Side-chain swaps in a nanobody against a DUF1987 protein

The target was a DUF1987 domain-containing protein from Bacteroidota.

Target sequence: MNKLFISPAKGTFGIHFDPKRGIFEISGNSFPPNAMEFFEPIVEWVNKFLSDEPKAPISIVFKVNYFNTSSSKYIYKILELFHKNHEKFNNVKLIWHTHDSEDELYEDWRSLIQDLDIPHEVVYKE

Starting nanobody, numbered sequentially along the chain: DVQLQASGGGSVQAGGSLRLSCVASQNILSGSSNGWYRQVPGSQRERVALINRYFIIYAGSVEGRFTISRDNAKNSIYLQMNNLKPEDSAVYYCRALADDDYWGQGTQVTVSS

Backbone model:
């Protein structure tokens, strides 16, 4: 399956999902006026990718600065899909990039993923 | 009641071109994701191309050969298909995804070797 690439913009995430490397990067800011329009094509891509039940390691990388409530619902929906694959193959981890030891967005992200049993790690940059 | 009508399918030899059109009965393309999907009997429907206000994406199998576009003034979605291959043979469906999910009836594309 080929890469999914969406350039970051002022109010929408950059998306770089690379199935060959198993690296799925989400970056930037997300507050699109229509979250469904932005995210649903990405959800569809993820469903197609996971339909093959991949067993190779999957890293989901967050280099995120901001997301609003409607975006958080779609982030959760995407992670829930990966969680189902993780339940079968124990092959998913989440990686949060932070540049601040007191990262309020990280706490929001942690609350978002709290009921998903996926291992996560924090990468402190700078 | 919103209807999508797909047209422009047909038979063509490998290496040929076709242009698909899809006309919406109402002005619904602004603010929706519009796509072309294809299906062969016995298989799942595959997304070929998608356009919305934020981005355009293609299936890897058609990238560089197919071009999606839309014309909001004409309520129309287009798929230009160049350098067609026998593997491109399918029923092609247009889609408009907004609050509701609308599908066209499909148009057959047959590519002979």
């Amino acid at each position: 399956m080929n890469k999914l690439f969406i350039s970051p913009a002022k109010g929408t995430f950059g998306i770089h999902f690379d199935p060959k490397r198993g690296i799925f990067e989400i970056s930037g800011n997300s507050f699109p006026p229509n979250a469904m329009e932005f995210f649903e094509p990405i959800v569809e891509w993820v469903n197609k990718f996971l339909s093959d039940e991949p067993k190779a390691p999957i890293s989901i990388v967050f280099k995120v600065n901001y997301f609003n409530t409607s975006s958080s619902k779609y982030i959760y929906k995407i992670l829930e899909l990966f969680h189902k694959n993780h339940e079968k193959f124990n092959n998913v981890k989440l990686i949060w990039h932070t540049h601040d030891s007191e990262d309020e967005l990280y706490e929001d992200w942690r609350s978002l993923i709290q009921d998903l049993d996926i291992p996560h790690e924090v990468v402190y940059k700078e | 009641d919103v209807q999508l009508q797909a047209s422009g399918g047909g038979s063509v030899q490998a290496g040929g071109s076709l242009r698909l059109s899809c006309v919406a009965s109402q002005n619904i393309l602004s603010g929706s994701s519009n796509g072309w999907y294809r299906q062969v009997p016995g298989s799942q429907r595959e997304r070929v191309a998608l356009i919305n206000r934020y981005f355009i994406i293609y299936a890897g199998s058609v990238e560089g050969r197919f071009t999606i576009s839309r014309d909001n003034a004409k309520n129309s979605i287009y798929l230009q298909m160049n350098n067609l291959k026998p593997e491109d043979s399918a029923v092609y469906y247009c889609r408009a995804l907004a609050d509701d999910d609308y599908w066209g009836q499909g148009t057959q594309v047959t590519v002979s070797s």

All structures and binding effects described here came from computation rather than measurement.

The first step made the binder swaps Ser33Arg + Leu50Glu + Arg95Leu, and the variant was predicted to associate far less readily than the reference, the best design so far. In that starting design, Ser33 in CDR1 hydrogen-bonded to the backbone of target Glu37, Leu50 in CDR2 rested on target Pro41, and Arg95 in CDR3 formed a salt bridge with target Glu44. The variant had no reliable binding position. Losing a charge pair while adding a carboxylate near an acidic helix was a plausible cause.

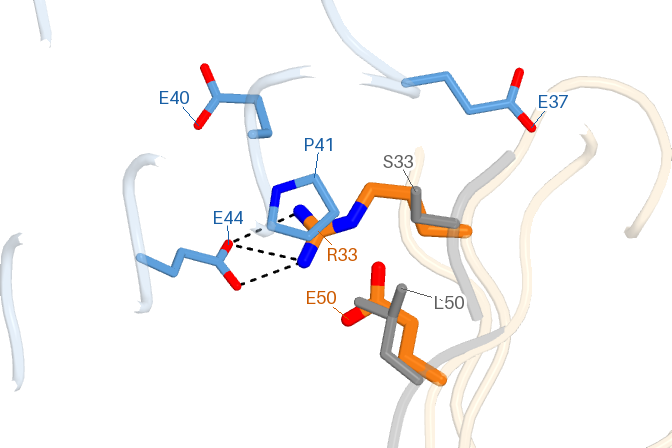
Ser33Arg and Leu50Glu near target Glu37, Glu40, Pro41 and Glu44, with old side chains gray, new ones orange and target residues blue. Each close-up shows one of several predicted models, with close polar atoms joined by dashes; the text goes by what most predictions agree on, which may be fewer bonds.

Benchmarked against the reference, Arg95Lys + Ala98Gln + Asp99Ile ranked lower for predicted binding. Lys95 kept the positive charge but lost the salt bridge to target Glu44, perhaps because lysine lacks arginine's reach and broad hydrogen-bonding tip. Ala98 and Asp99, also in CDR3, had only grazed target Met36, and their replacements made no lasting contact.

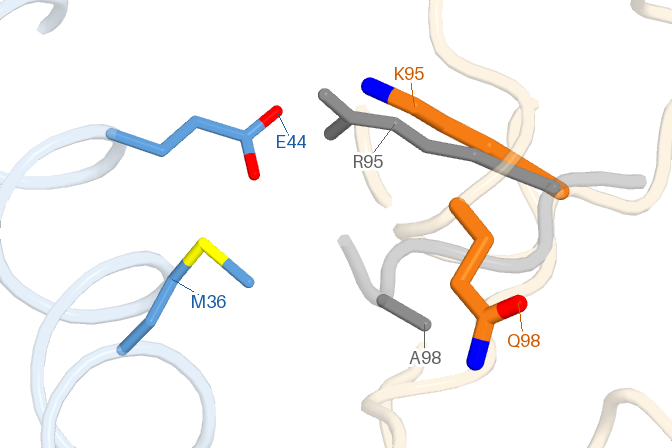
Ala98Gln and Arg95Lys with target Met36 and Glu44.

Ser32Asp + Arg95Thr + Leu97Tyr yielded a much looser binder in the prediction. Ser32 in CDR1 had brushed target Glu37, and Leu97 in CDR3 had lain against target Glu40. The variant could not be placed with confidence. Aspartate may have been repelled by Glu37, and threonine could not replace the salt bridge to target Glu44.

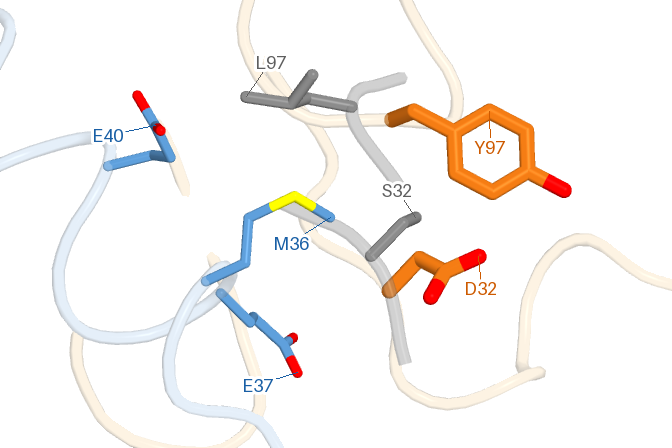
Leu97Tyr and Ser32Asp with target Met36, Glu37 and Glu40.

Gly31Asp + Leu97Pro + Ala98Gly greatly weakened predicted binding, leaving the arrangement of the complex uncertain. The backbone of Gly31 in CDR1 had hydrogen-bonded to target Asn34, and aspartate added a negative charge near target Glu37. Proline restricts a backbone whereas glycine frees it, so the other swaps may have reshaped CDR3 where it met target Glu40 and Met36.

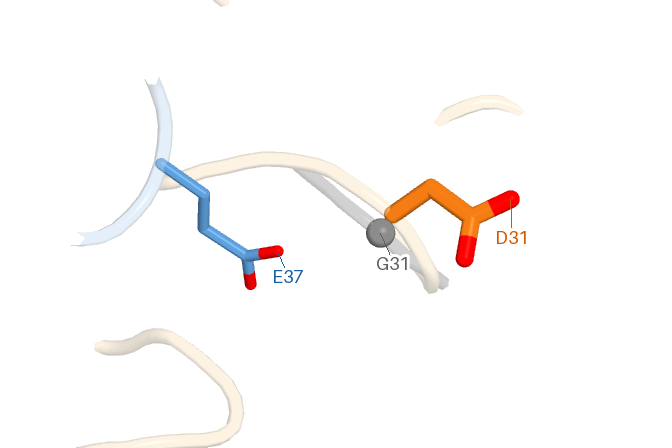
Gly31Asp beside target Glu37.

The Phe55Trp + Leu97Thr + Ala98Pro variant was expected to associate far less readily than the reference. Phe55 in CDR2 had sat on a hydrophobic patch formed by Ile6 of a target strand and Phe38 and Pro41 of the helix. Tryptophan may have been too wide for it, although the CDR3 swaps also altered the residues facing target Glu40 and Met36. No dependable complex emerged to distinguish these explanations.

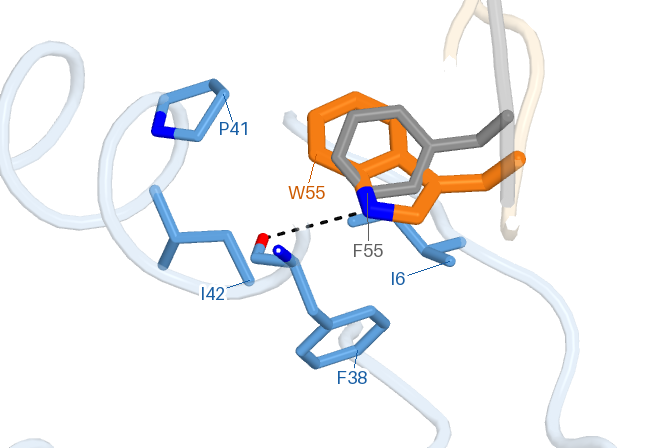
Phe55Trp among target Ile6, Phe38, Pro41 and Ile42.

Set against the reference, Gly31Val + Phe55Leu + Leu97Gly ranked far lower for modelled binding and had no well-defined position on the target. Leucine kept position 55 hydrophobic but gave up the flat ring that had covered target Ile6, Phe38 and Pro41. Glycine removed the side chain that had met target Glu40, and valine may have constrained the backbone near target Asn34.

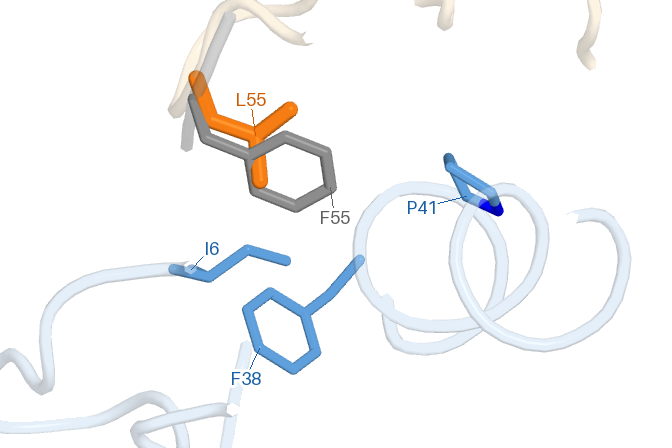
Phe55Leu, overlaid on the reference complex, with target Ile6, Phe38 and Pro41.

Leu50Phe + Tyr54Trp + Phe55Met, all in CDR2, gave a much looser predicted binder. Tyr54 had made extensive contact, lying against target Thr12, Pro32, Pro33, Glu37 and Phe38 and hydrogen-bonding to the backbone of target Asn34. Tryptophan enlarged that ring and removed its hydroxyl, while both other swaps changed the surface offered to target Pro41. The variant found no convincing fit, suggesting that hydrophobicity without the matching shape was insufficient.

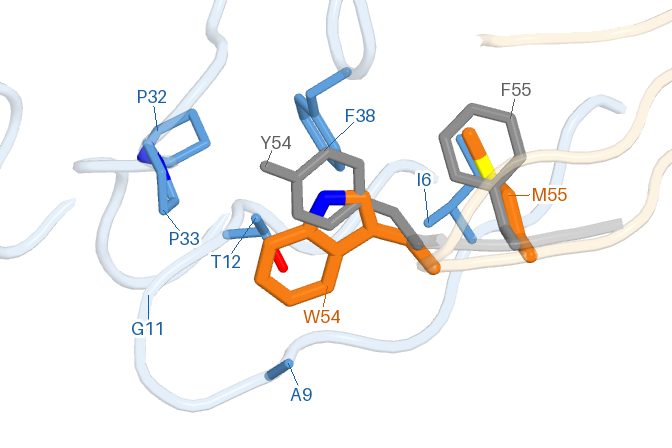
Tyr54Trp and Phe55Met, overlaid on the reference complex, near target Ile6, Thr12, Pro32, Pro33 and Phe38.

Leu50Tyr + Arg53Lys + Asp99Leu sharply reduced computed binding, and no trustworthy placement remained. Arg53 in CDR2 had engaged target Glu37 through packing, a salt bridge and a backbone hydrogen bond. Lysine may have reproduced this poorly despite its charge, or tyrosine may have crowded target Pro41. The swap at 99 affected only a glancing contact with target Met36.

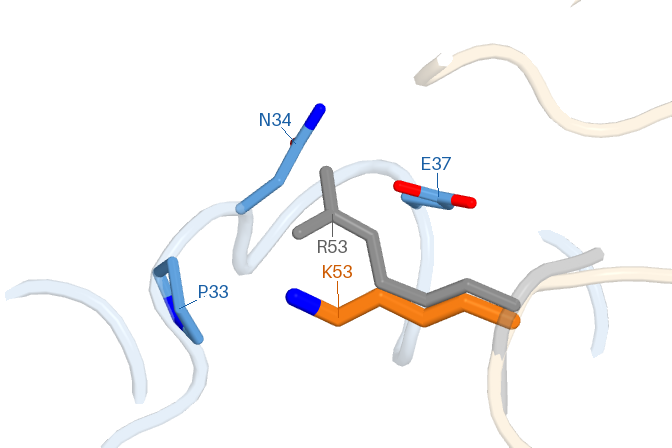
Arg53Lys, overlaid on the reference complex, with target Pro33, Asn34 and Glu37.

With Ser32Arg + Phe55Ala + Arg95Ser, the nanobody was predicted to associate far less readily than the reference. Alanine removed the ring from the target's hydrophobic patch, and serine removed the charge that had paired with target Glu44. An arginine at 32 might in principle have attracted target Glu37, but the model was too uncertain to show any compensation.

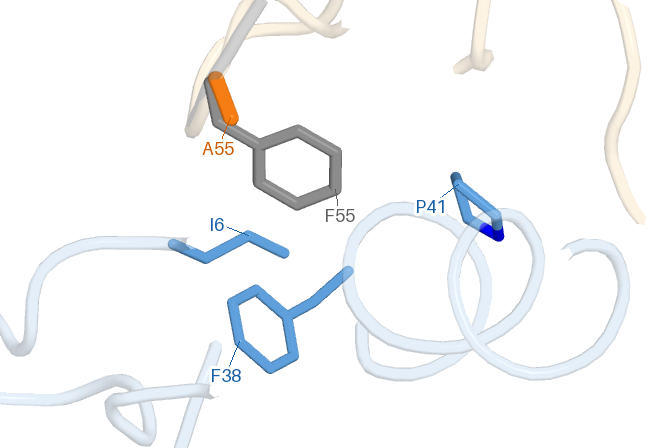
Phe55Ala, overlaid on the reference complex, with target Ile6, Phe38 and Pro41.

Compared with the reference, Gly31Ser + Asn52Phe + Arg53Asn ranked far lower for predicted binding. Asn52 in CDR2 had pressed against target Glu37 and hydrogen-bonded to its backbone, while Arg53 had paired with its charge. Phenylalanine offers no side-chain hydrogen bond and asparagine no charge, which could explain why the variant had no settled position. Any effect of Ser31 near target Asn34 could not be separated.

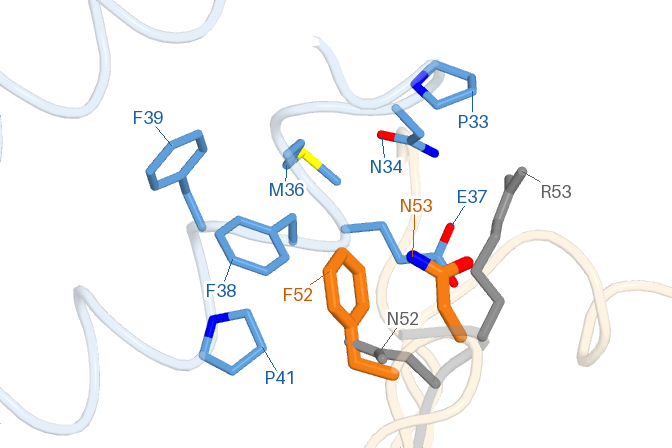
Asn52Phe and Arg53Asn, overlaid on the reference complex, near target Asn34, Glu37, Phe38 and Pro41.

Ser33Arg + Phe55His + Leu97Asp produced a far looser binder in the model, again without a credible complex. Histidine offered a smaller, more polar ring to the target's hydrophobic patch, and aspartate put a like charge where leucine had met target Glu40. Arginine may also have been too long to replace serine against the backbone of target Glu37.

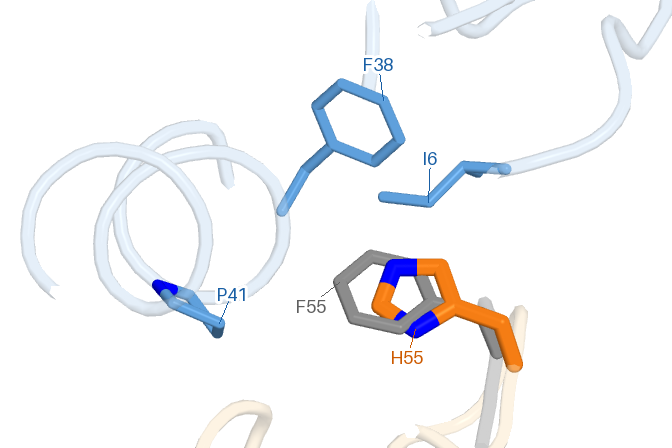
Phe55His, overlaid on the reference complex, with target Ile6, Phe38 and Pro41.

Ser33Lys + Tyr54Asn + Phe55Met greatly weakened predicted binding. Two adjacent CDR2 rings disappeared together, those that had covered the target from Pro32 and Pro33 across to Ile6 and Pro41, and lysine replaced the short hydrogen-bonding serine. The variant could not be reliably positioned. Positive charge near target Glu37 apparently did not make up for the lost surface.

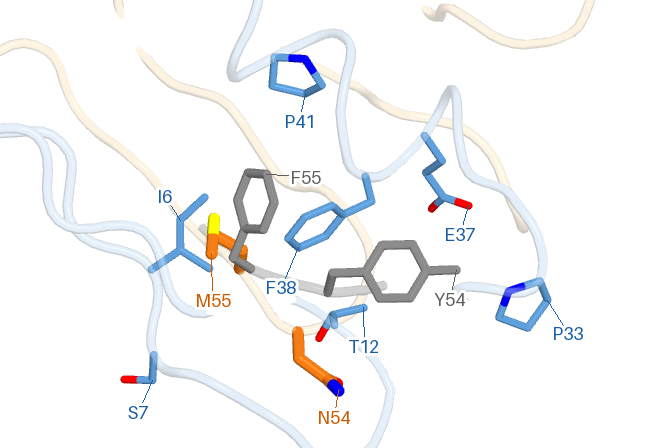
Tyr54Asn and Phe55Met, overlaid on the reference complex, near target Ile6, Thr12, Pro33, Phe38 and Pro41.

The Gly31Asn + Leu50Thr + Ala98His variant was computed to associate less readily than the reference. Each swapped position kept its contact: the backbone bond from 31 to target Asn34, the packing of 50 on target Pro41, and the light touch of 98 on target Met36. The losses lay elsewhere. Binder Arg47 no longer packed against Pro41, and binder Tyr54 lost both its contact with target Pro32 and its bond to Asn34, suggesting a small shift in how the nanobody sat.

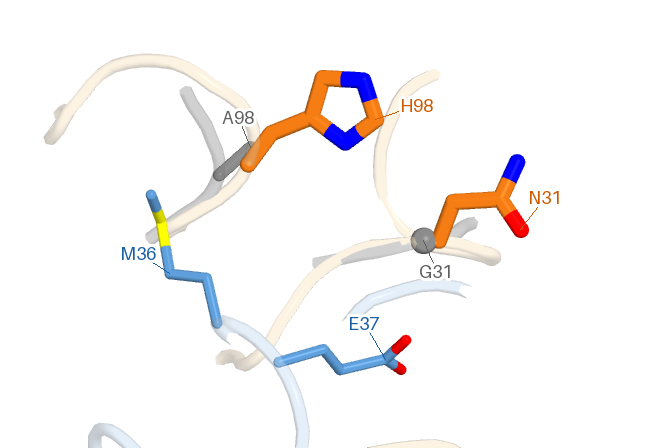
Gly31Asn and Ala98His with target Met36 and Glu37.

Benchmarked against the reference, Leu97Tyr + Ala98Gly + Asp99Glu ranked higher for predicted binding. Tyr97 lay against target Glu40 as leucine had, and positions 98 and 99 still only skimmed target Met36, so the contacts did not explain the gain. Tyr97 had also appeared in the third step, whose poor result therefore probably owed more to its companion swaps. This variant became the reference, with all three swaps carried forward.

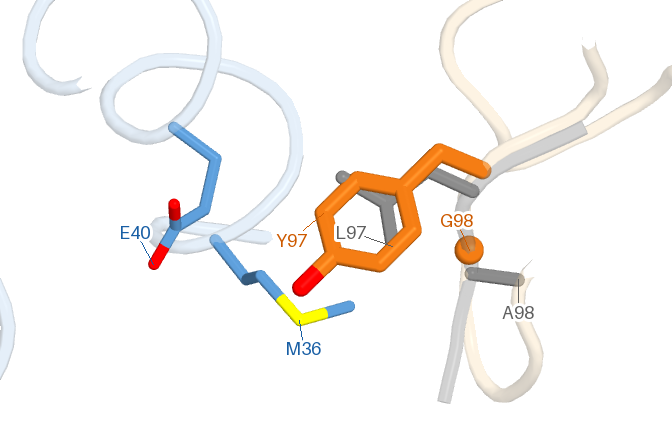
Leu97Tyr and Ala98Gly with target Met36 and Glu40.

Gly31Leu + Tyr54Leu + Arg95Ser yielded a much looser predicted binder, whose position on the target was unresolved. In the new reference Gly31 only brushed target Asn34 and Glu37. The likelier causes were therefore the loss of the Tyr54 ring and hydrogen bond at the target loop, and of the Arg95 salt bridge to target Glu44.

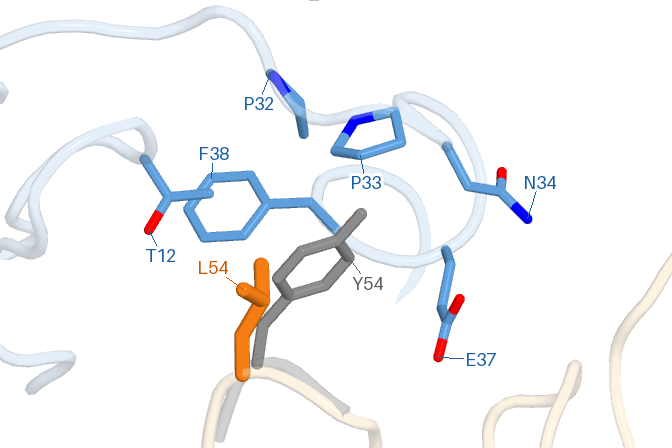
Tyr54Leu, overlaid on the reference complex, with target Thr12, Pro32, Pro33, Asn34, Glu37 and Phe38.

Ser33Asn + Phe55Tyr + Gly98Ala strengthened predicted binding. Asn33 kept the hydrogen bond to the backbone of target Glu37 and added packing against Glu37 and target Pro41. Tyr55 preserved the ring's contacts with the hydrophobic patch and gained a hydrogen bond to the backbone of target Phe38. The restored Ala98 still only grazed target Met36, while binder Tyr97 exchanged its packing on target Glu40 for a hydrogen bond to target Glu44. Adding interactions with little change in shape probably helped, though no swap could be credited alone. This variant became the reference.

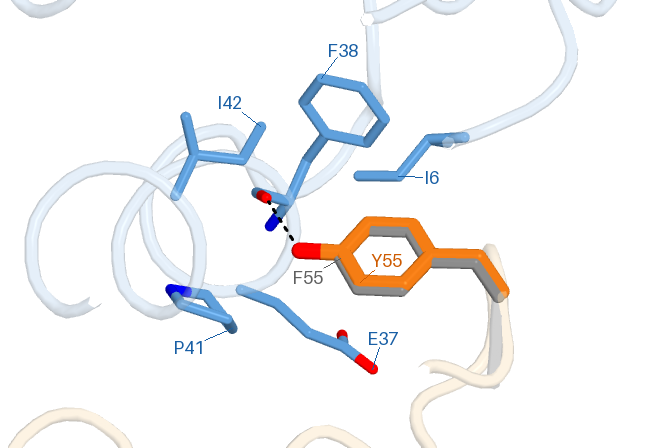
Phe55Tyr among target Ile6, Glu37, Phe38, Pro41 and Ile42.

The Ile28Leu + Asn33Thr + Tyr55Ile variant was predicted to associate far less readily than the reference and gave no dependable complex. Ile28 in CDR1 had made no persistent target contact. Isoleucine at 55 lacked both the ring and the hydroxyl that had engaged target Phe38, and branched threonine may have fitted poorly where Asn33 had met target Glu37 and Pro41.

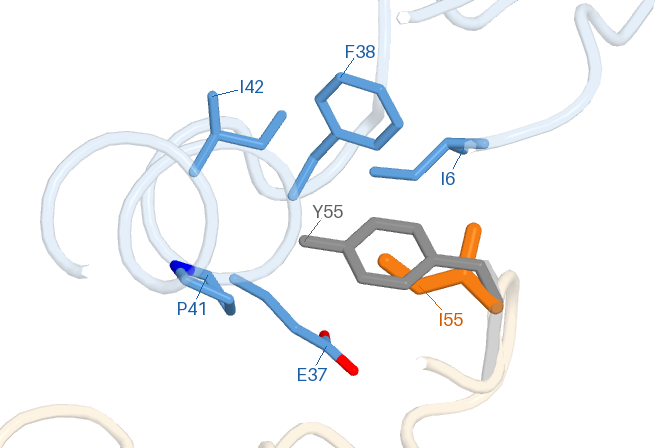
Tyr55Ile, overlaid on the reference complex, with target Ile6, Glu37, Phe38, Pro41 and Ile42.

Relative to the reference, Tyr55Phe + Ile57Met + Tyr97Leu ranked far lower for computed binding. Ile57 in CDR2 had touched target Leu4, and methionine extended this contact to target Pro41 and Trp45. However, Phe55 lost the hydrogen bond to target Phe38, and Leu97 lost the one to target Glu44, merely brushing target Met36 and Glu40. Binder Tyr37 also stopped packing against Glu44. The wider hydrophobic contact apparently did not offset these losses.

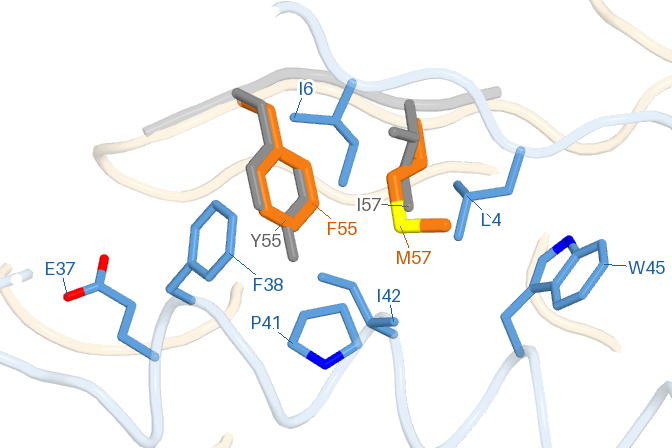
Tyr55Phe and Ile57Met near target Leu4, Ile6, Phe38, Pro41 and Trp45.

Asn33Ser + Tyr55Phe + Tyr97Leu gave a much looser binder in the prediction. Ser33 kept its bond to target Glu37 but lost the added packing, Phe55 kept its packing but lost the bond to target Phe38, and Leu97 rested on target Met36 instead of bonding to target Glu44. This variant differed from the starting design only by Asp99Glu, so that swap alone could not account for the reference's advantage.

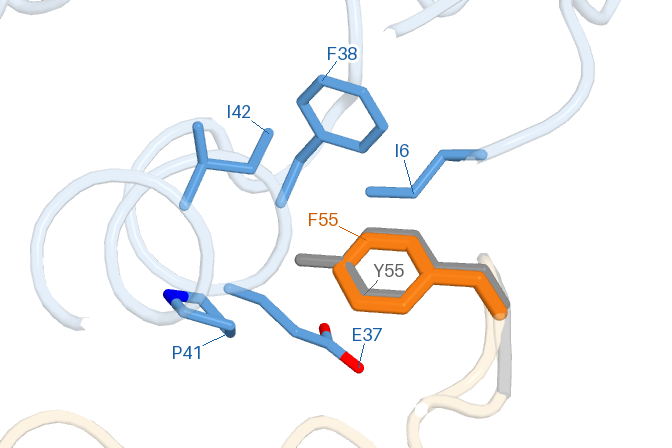
Tyr55Phe with target Ile6, Glu37, Phe38, Pro41 and Ile42.

The best design overall was that of the sixteenth step, carrying Ser33Asn + Phe55Tyr + Leu97Tyr + Asp99Glu. Its predicted binding was far better than that of the starting nanobody, and its interface was modelled with confidence.

Final sequence: DVQLQASGGGSVQAGGSLRLSCVASQNILSGSNNGWYRQVPGSQRERVALINRYYIIYAGSVEGRFTISRDNAKNSIYLQMNNLKPEDSAVYYCRAYAEDDYWGQGTQVTVSS

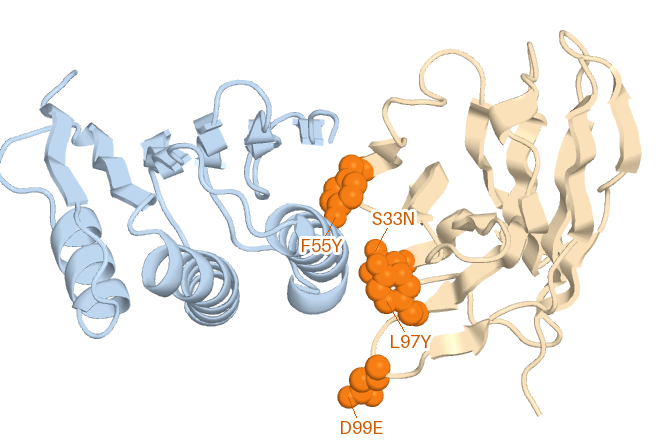
The whole final complex, with the target pale blue, the binder pale orange and the side chains that differ from the start as orange spheres.

The predictions favored a binder that held the target's acidic helix with polar side chains and covered the neighboring surface with aromatic rings. Target Glu37 was held by binder Asn33, Asn52 and Arg53. Target Glu44 took salt bridges from binder Arg47 and Arg95 and hydrogen bonds from binder Tyr37 and Tyr97, with Tyr37 and Arg47 coming from the framework. Tyrosine suited position 54, against the target loop around Pro33, and position 55, where it combined hydrophobic packing with a bond to the backbone of target Phe38. Medium-sized aliphatic residues at 50 and 57 covered target Pro41 and Leu4, and binder Glu99 lay against target Met36.

Because every step combined swaps, the cautions apply to patterns more than to single residues. The predictions disfavored variants that replaced Arg53 or Arg95, even with lysine, or that changed Gly31, Leu50, Asn52 or Tyr54. They also disfavored long basic residues at 33, aspartate at 31, 32 or 97 near the target's glutamates, and tryptophan, histidine or non-aromatic residues at 55. What they favored was keeping the charge pairs and the shapes of the CDR2 rings while adding hydrogen bonds around them.